# Nanobody substitutions against a TusA family sulfurtransferase

The target is a sulfurtransferase TusA family protein from an Anaerolineae bacterium, or possibly one domain of it: MANIEITFEKIWETDTWYDAGDKGCAEGPIQEIAAIMRELGPGQTLEIHATDPTVRIDLPAWARLTGHEVVEEREHHYLLRRGDF

The starting binder is a 124-residue nanobody: QVQLQESGGGLEQAGDSLRLSCAASGLLFRYNDFGWFRQAPGKEREFVAYISANGGDTYYTNSVKGRFTISRDNAKNTVYLQMNSLKPEDTAVYYCARLNSGRYVDEPEKYNYWGQGTQVTVSS

In silico complex, binder last:
């Protein structure tokens, strides 16, 4: 079997995927993440790849303020779940 | 309900071109990756091509490189496979599929939604 590898692994079985690259939340990613979350239904999920170290603090804070949840963090990957509203 | 529907298959002669379409509904199309697979009679499904959500990354199995092009149109929620210089060995049922997880895009078990398939037959 030939293995054809993509740039970043998708570690969770999520409804959507977003790569923020090395940008912090204030540099554009949070607007795109918010747009995705508005399109998701309650409880649906988004996997985010983000390498900027400020994301570890800023994304959970944003999720709390907006009624969403960071369910799990593995290194540079964040599992985000849409709130039930 | 997620649905993928292939179309555009048919009977062609060697050297001809054909474009397959895969219409997707029930998912956020622009944030999902897709692949094309094919299955000839008596064989396992094999990977043909992959396209990432942003369209920037495409990969092909070696036997179709330079002949097939995968593309997507987010406004139409549709993935395409342009097949040029068709050969009899391209004869198969072609399936589109949505990547669920993992790092290797040529593994069919990593795809969780599949279309019903469209038959492509290439005669000598």
């Amino acid at each position: 079997m030939a293995n054809i590898e993509i740039t970043f692994e998708k570690i969770w079985e999520t409804d959507t995927w977003y790569d923020a690259g090395d940008k912090g939340c204030a540099e554009g990613p949070i607007q795109e993440i918010a747009a995705i979350m508005r399109e998701l239904g309650p409880g649906q999920t988004l996997e985010i790849h983000a390498t900027d170290p400020t994301v570890r603090i800023d994304l959970p804070a944003w999720a709390r303020l907006t009624g969403h949840e960071v369910v799990e963090e593995r290194e540079h990957h964040y599992l985000l779940r849409r709130g039930d509203f | 309900q997620v649905q993928l529907q292939e179309s555009g298959g048919g009977l062609e002669q060697a050297g001809d071109s054909l474009r397959l379409s895969c219409a997707a509904s029930g998912l956020l199309f622009r944030y999902n990756d897709f692949g094309w697979f094919r299955q000839a009679p008596g064989k396992e499904r094999e990977f043909v091509a992959y396209i990432s959500a942003n369209g920037g990354d495409t990969y092909y199995t070696n036997s179709v490189k330079g002949r097939f092009t995968i593309s997507r149109d987010n406004a139409k929620n549709t993935v395409y496979l342009q097949m040029n210089s068709l050969k009899p060995e391209d004869t198969a049922v072609y399936y589109c599929a949505r990547l669920n997880s993992g790092r290797y895009v040529d593994e069919p078990e990593k795809y969780n939604y599949w279309g019903q398939g469209t038959q492509v037959t290439v005669s000598s």

The site takes in the target's N-terminal stretch from Met1 to Asp15, the strand residues Thr16 and Trp17, and a helical patch with Glu32, Ile36 and Glu39, next to Leu40. The nanobody's CDR3 runs along the N-terminal stretch, CDR2 touches target Ile4 and Ile6, and CDR1 reaches the strand and helix. Numbering is sequential along each chain, not by an antibody scheme.

All structures and binding outcomes here are computed predictions, with no measured affinities behind them.

## Round 1

The starting design receives phenylalanine in place of Tyr59, which rests on target Ile4, and aspartate in place of Gly102, which makes a backbone hydrogen bond with target Lys10. Predicted affinity turns out far lower, and the start remains the running best. No reliable pose emerges. A side chain at 102 may crowd the paired backbones, though either substitution could be responsible.

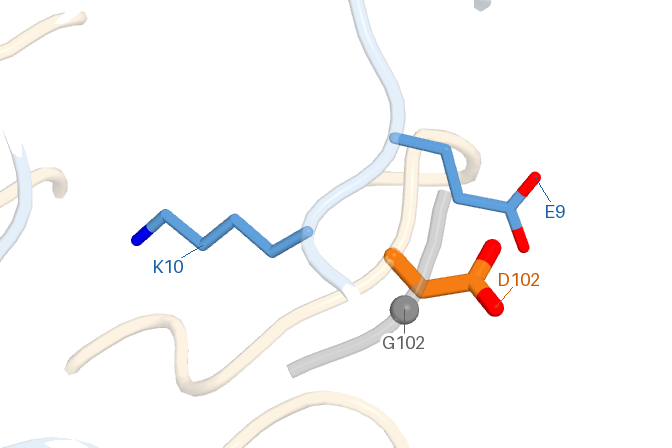
Aspartate in place of Gly102 near target Glu9 and Lys10, with the old side chain gray, the new one orange and target residues blue. Throughout, dashed lines are the polar contacts of just the one model drawn; only those that persist from model to model count as bonds in the text.

## Round 2

Arginine goes in place of Asn100, which touches target Glu13, and leucine in place of Asp106, which contacts target Asn3 and Ile4 and hydrogen-bonds to the latter's backbone. The takeaway: predicted binding deteriorates. The binder cannot be placed with confidence. Leucine's side chain cannot form hydrogen bonds, which may explain the loss.

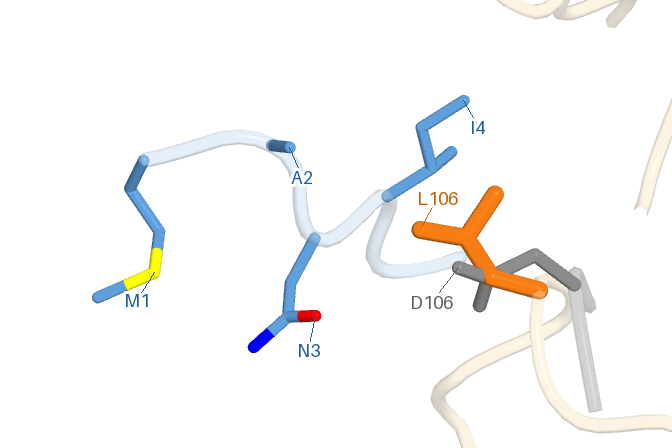
Leucine in place of Asp106, with target Met1 through Ile4.

## Round 3

This round looks at threonine in place of Arg30 and phenylalanine in place of Tyr31. Arg30 forms a salt bridge with target Glu39, while Tyr31 lies against target Thr16 and Ile36 and hydrogen-bonds to target Glu32. Predicted call: binding is greatly reduced. The pose is uncertain, perhaps because removing both charge and hydroxyl leaves the acidic helix without polar partners.

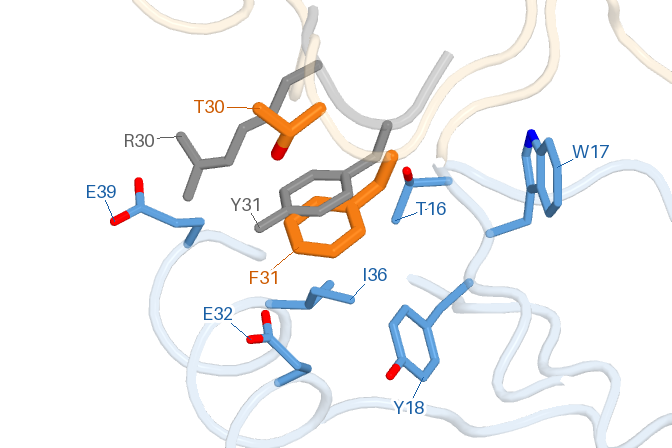
Threonine in place of Arg30 and phenylalanine in place of Tyr31, near target Thr16, Glu32, Ile36 and Glu39.

## Round 4

Glycine goes in place of both Arg103 and Asp106, the partner of target Asn3 and Ile4. Arg103 lies along target Glu5 and Glu9, forms a salt bridge with Glu5 and pairs with the backbone of target Ile6. Computed affinity comes out far lower. No dependable pose results; the glycines remove side-chain contacts and probably loosen CDR3.

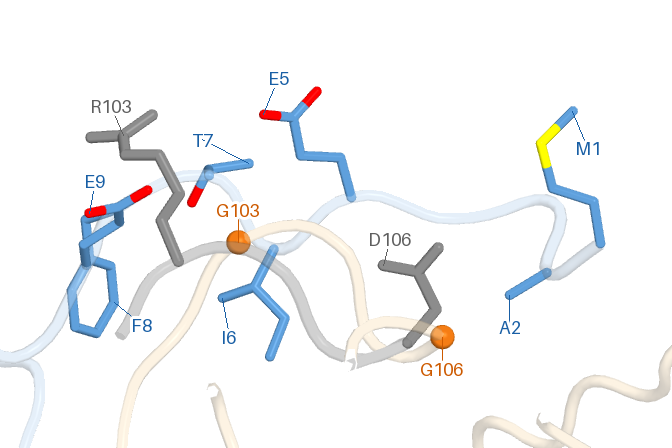
Glycine in place of Arg103 and Asp106, with target residues including Glu5, Ile6 and Glu9.

## Round 5

Valine goes in place of Asn100, beside target Glu13, and arginine in place of Ser101, which only grazes target Lys10, Trp12 and Glu13. Here the takeaway is that predicted binding improves, and both substitutions enter the running best.

Val100 keeps the Glu13 contact, Arg101 settles against Lys10 and Trp12, and binder Tyr104 gains a contact with target Ile4. Arginine plausibly covers surface that serine cannot reach, while valine may favor an extended backbone. Their contributions cannot be separated.

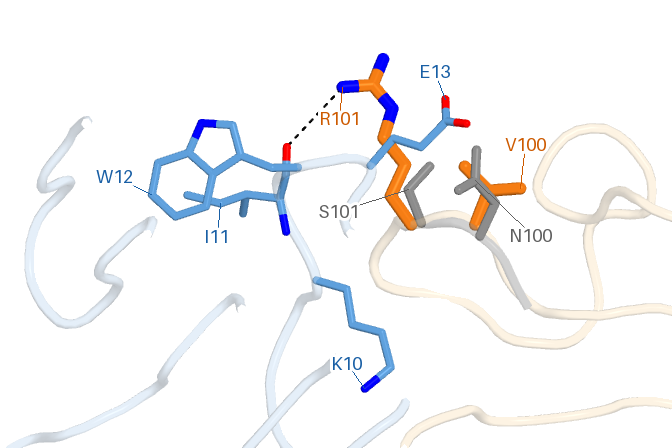
Valine in place of Asn100 and arginine in place of Ser101, with target Lys10 through Glu13.

## Round 6

Next come tyrosine in place of Gly102, the backbone partner of target Lys10, and leucine in place of Asp106, beside target Asn3 and Ile4. The prediction is sharply reduced binding. No trustworthy pose forms. Both positions figure in earlier losses, and their backbone bonds to the target may both suffer.

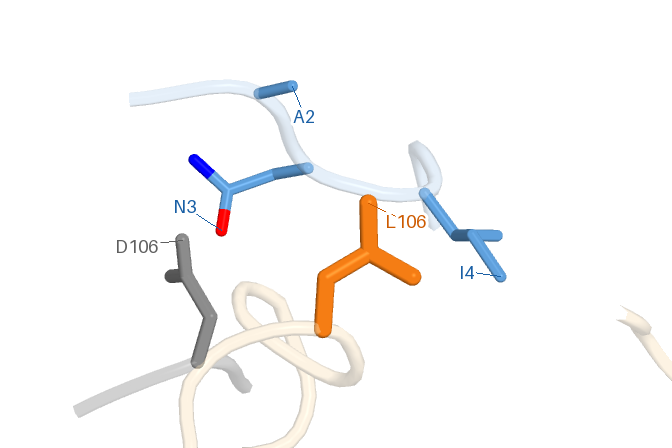
Leucine in place of Asp106, beside target Ala2, Asn3 and Ile4.

## Round 7

Leucine goes in place of Gly102, opposite target Lys10, and arginine in place of Tyr111, which has no lasting target contact. Modelled affinity turns out far lower. The pose is unresolved. Since Tyr111 is away from the interface, crowding at 102 is the simpler explanation, although Tyr111 could support the loop's shape.

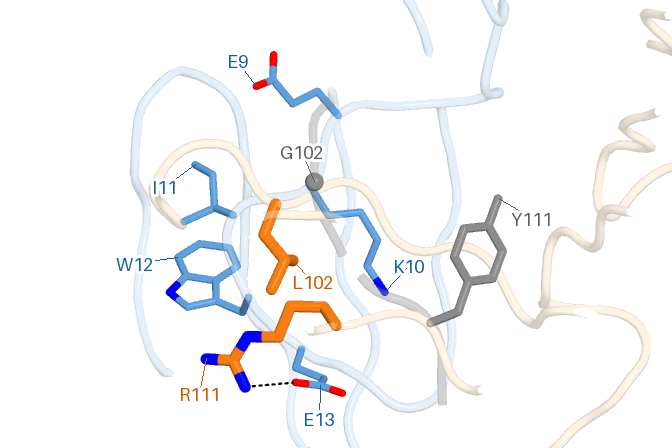
Leucine in place of Gly102 and arginine in place of Tyr111, with target Glu9 through Glu13.

## Round 8

Aspartate goes in place of Arg101, which leans on target Lys10 and Trp12, and serine in place of Tyr104, which covers target Asn3, Ile4 and Glu5. The takeaway: predicted binding deteriorates badly. No credible placement emerges. Both new side chains offer less packing surface, and aspartate may be repelled by target Glu13.

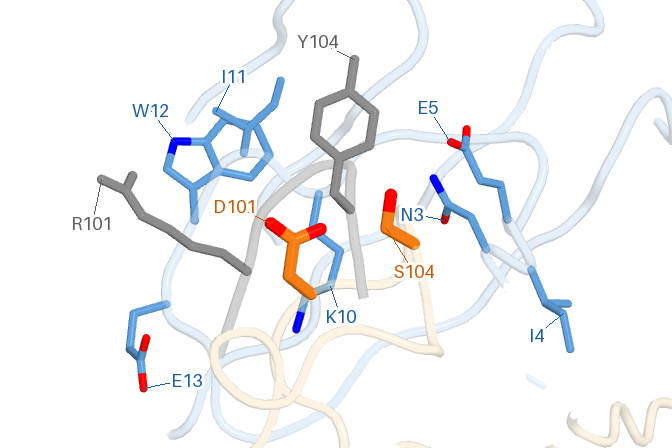
Aspartate in place of Arg101 and serine in place of Tyr104, with target Asn3 through Glu5 and Lys10 through Glu13.

## Round 9

Under examination are isoleucine in place of Arg30 and leucine in place of Asp33. The old residues form salt bridges with target Glu39 and Lys10, respectively. Predicted call: much weaker binding. The model settles on no reliable pose. Losing both charge pairs may be too costly, but the pairing hides which matters more.

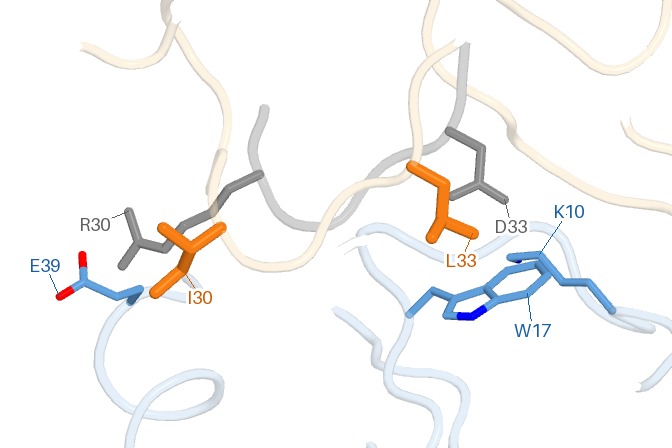
Isoleucine in place of Arg30 and leucine in place of Asp33, with target Lys10, Trp17 and Glu39.

## Round 10

Leucine goes in place of Tyr59, now touching target Ile4 and Ile6, and lysine in place of Arg103, now forming salt bridges with target Glu5 and Glu9. Predicted affinity turns out higher, and the running best takes both substitutions.

Leu59 touches the same isoleucines, a natural match for an aliphatic side chain. Lys103 still lies along both glutamates and keeps the backbone bond to Ile6, but the salt bridges disappear, as does binder Tyr104's contact with Ile4. The contacts do not explain the gain, though they suggest those bridges are dispensable.

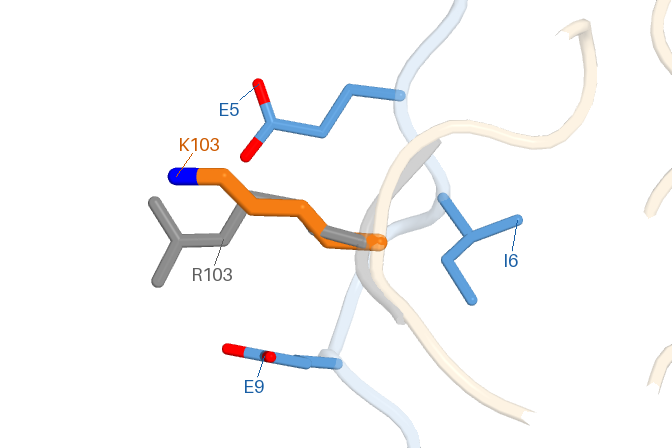
Lysine in place of Arg103, with target Glu5, Ile6 and Glu9.

## Round 11

Proline goes in place of Leu28, which nestles against target Thr16, Glu39 and Leu40, and threonine in place of Tyr50, which rests on target Ile6. The takeaway is a steep fall in predicted binding.

Pro28 loses Thr16, and Thr50 makes no stable contact. Binder Tyr31 trades its backbone bond with target Trp17 for one to Thr16, and binder Asn32 loses its bond to target Asp15's backbone. Binder Arg101 gains a salt bridge with target Glu13, but that apparently cannot offset the lost packing and shifted CDR1.

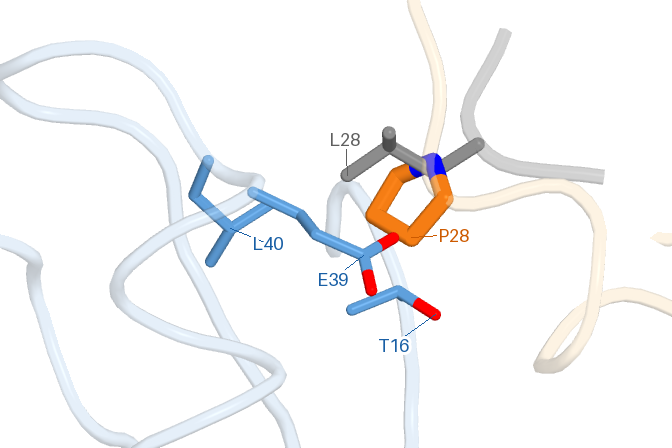
Proline in place of Leu28, with target Thr16, Glu39 and Leu40.

## Round 12

This round examines tyrosine in place of Arg30, which has no persistent contact in the running best, and valine in place of Tyr104, which lies on target Asn3 and Glu5. Predicted call: binding is strongly reduced.

Tyr30 finds no steady partner, and Val104 keeps only Glu5, though binder Lys103 adds packing on target Ile6. Uncovering Asn3 may hurt, as may removing a positive charge near the acidic helix.

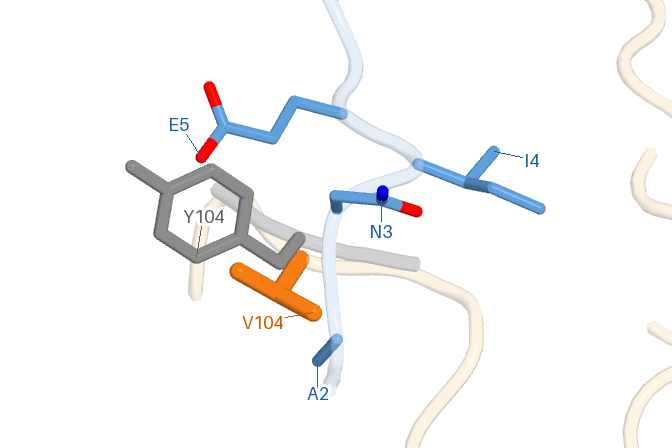
Valine in place of Tyr104, with target Ala2 through Glu5.

## Round 13

Tryptophan goes in place of Tyr104, on target Asn3 and Glu5, and glutamate in place of Asp106, which hydrogen-bonds to the backbone of target Asn3 and Ile4. Expected affinity comes out far lower.

Trp104 keeps both contacts. Glu106 bonds to Ile4 but no longer to Asn3, and binder Leu59 loses target Ile6. These modest changes only partly explain so large a drop; the bigger side chains may disturb a close fit.

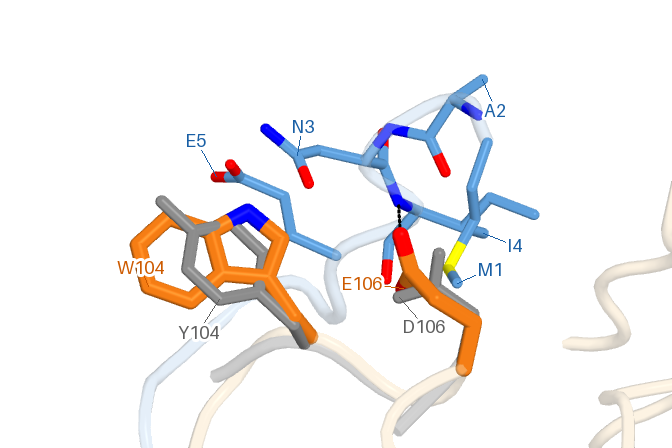
Tryptophan in place of Tyr104 and glutamate in place of Asp106, with target Met1 through Glu5.

## Round 14

Threonine goes in place of Tyr31, which touches target Thr16 and Ile36 and pairs with target Trp17's backbone, and tyrosine in place of Val100, beside target Glu13. The takeaway: modelled binding deteriorates.

Thr31 hydrogen-bonds to Thr16 and keeps Ile36 but loses the backbone pairing. Tyr100 adds Trp17 to its contacts, and binder Lys103 gains a salt bridge with target Glu5. However, binder Leu28 leaves target Thr16 and Leu40, and binder Asn32 releases target Asp15. A loosened CDR1 probably outweighs the additions.

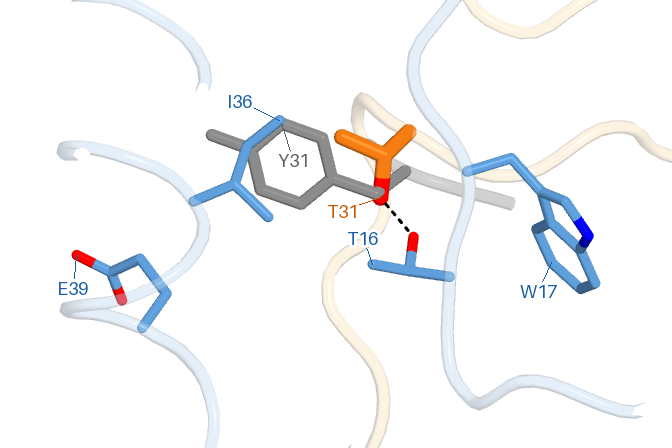
Threonine in place of Tyr31, with target Thr16, Trp17, Ile36 and Glu39.

## Round 15

Here the substitutions are serine in place of Arg101, which rests on target Trp12, and aspartate in place of Tyr104, over target Asn3 and Glu5. The predicted call is greatly reduced binding. No convincing pose appears. The starting design accommodates Ser101, so suspicion falls mainly on an acid placed beside Glu5.

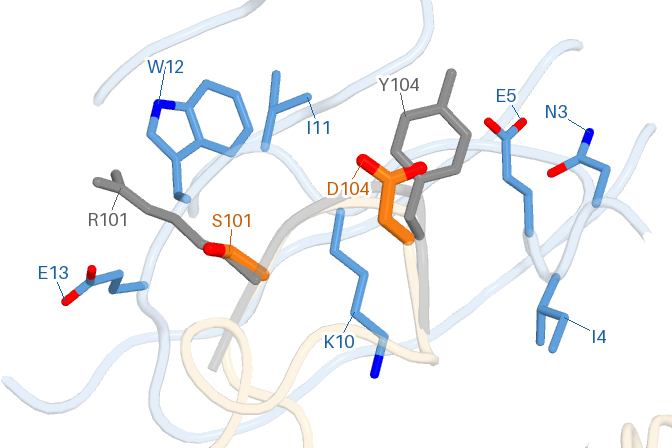
Serine in place of Arg101 and aspartate in place of Tyr104, with target residues including Asn3, Glu5 and Trp12.

## Round 16

Glutamate goes in place of Leu28, against target Thr16, Glu39 and Leu40, and aspartate in place of Gly102, paired with target Lys10. Predicted affinity turns out far lower. The binder's position is uncertain. Glu28 would bring like charge toward Glu39, and Asp102 may crowd the backbone pairing.

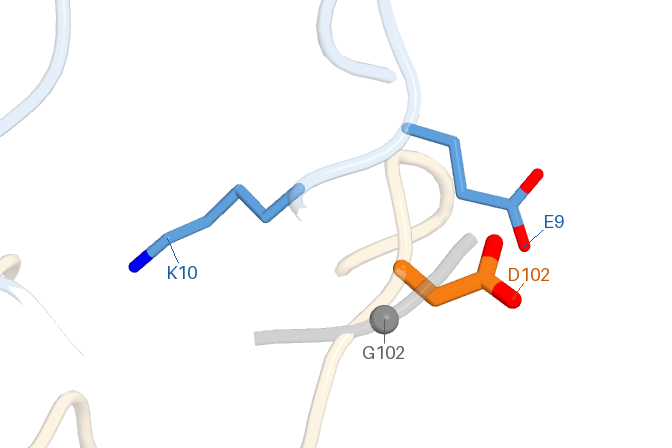
Aspartate in place of Gly102, beside target Glu9 and Lys10.

## Round 17

Leucine goes in place of Asp33, which forms a salt bridge with target Lys10, and proline in place of Leu59, which touches target Ile4 and Ile6. The takeaway: predicted binding improves, and both substitutions join the running best.

Leu33 lies against Lys10 and target Trp17, plausibly exchanging a charge pair for nonpolar burial. Pro59 keeps only Ile4, but binder Asp57 now contacts Ile6 and hydrogen-bonds to target Thr7's backbone, perhaps because proline reshapes CDR2. Binder Tyr31 gains packing on target Glu32, while binder Leu99 loses Lys10. Neither substitution earns sole credit, but Leu33's acceptance here points toward Ile30 as the problem in round 9.

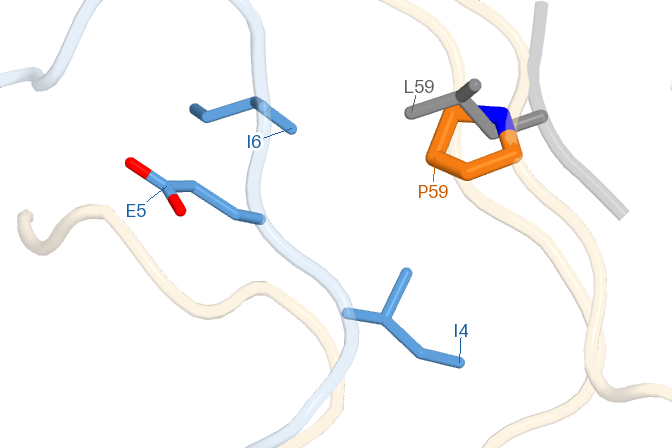
Proline in place of Leu59, with target Ile4, Glu5 and Ile6.

## The final design

The overall best carries Leu33, Pro59, Val100, Arg101 and Lys103. Its modelled interface is confident, and it is predicted to bind far better than the start.

Final sequence: QVQLQESGGGLEQAGDSLRLSCAASGLLFRYNLFGWFRQAPGKEREFVAYISANGGDTPYTNSVKGRFTISRDNAKNTVYLQMNSLKPEDTAVYYCARLVRGKYVDEPEKYNYWGQGTQVTVSS

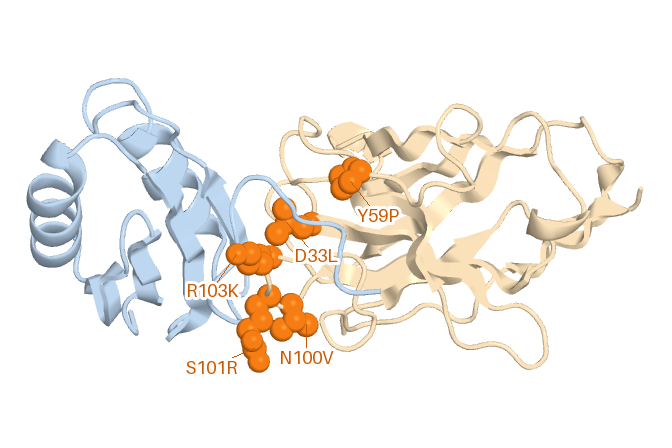
The final complex, with the target pale blue, the binder pale orange and side chains that differ from the start as orange spheres.

## What the target wants

The predictions favor a CDR3 that pairs backbone to backbone with the target's N-terminal stretch: binder Gly102 with Lys10, Lys103 with Ile6, and Val105 with Ile4. They also favor Tyr104 over target Asn3 and Glu5, and the short Asp106 bonded to the backbone of Asn3 and Ile4. Every variant replacing Gly102, Tyr104 or Asp106 fares worse, although each includes a second substitution.

Long, basic side chains suit binder positions 101 and 103, apparently more for packing against target Trp12, Glu5 and Glu9 than for salt bridges. Compact valine fits at 100. Nonpolar contacts suit target Ile4 and Ile6, supplied by binder Phe47, Tyr50, Pro59 and Val105, and target Trp17, reached by binder Leu33.

In CDR1, the predictions favor Leu28 against target Thr16 and Leu40, Tyr31 spanning the strand and helix, Asn32 bonded to target Asp15's backbone, and Arg30 near the helix glutamates, finally paired with target Glu32. They disfavor new acids beside the target's glutamates, side chains at binder position 102, and extra contacts gained at the expense of existing backbone hydrogen bonds.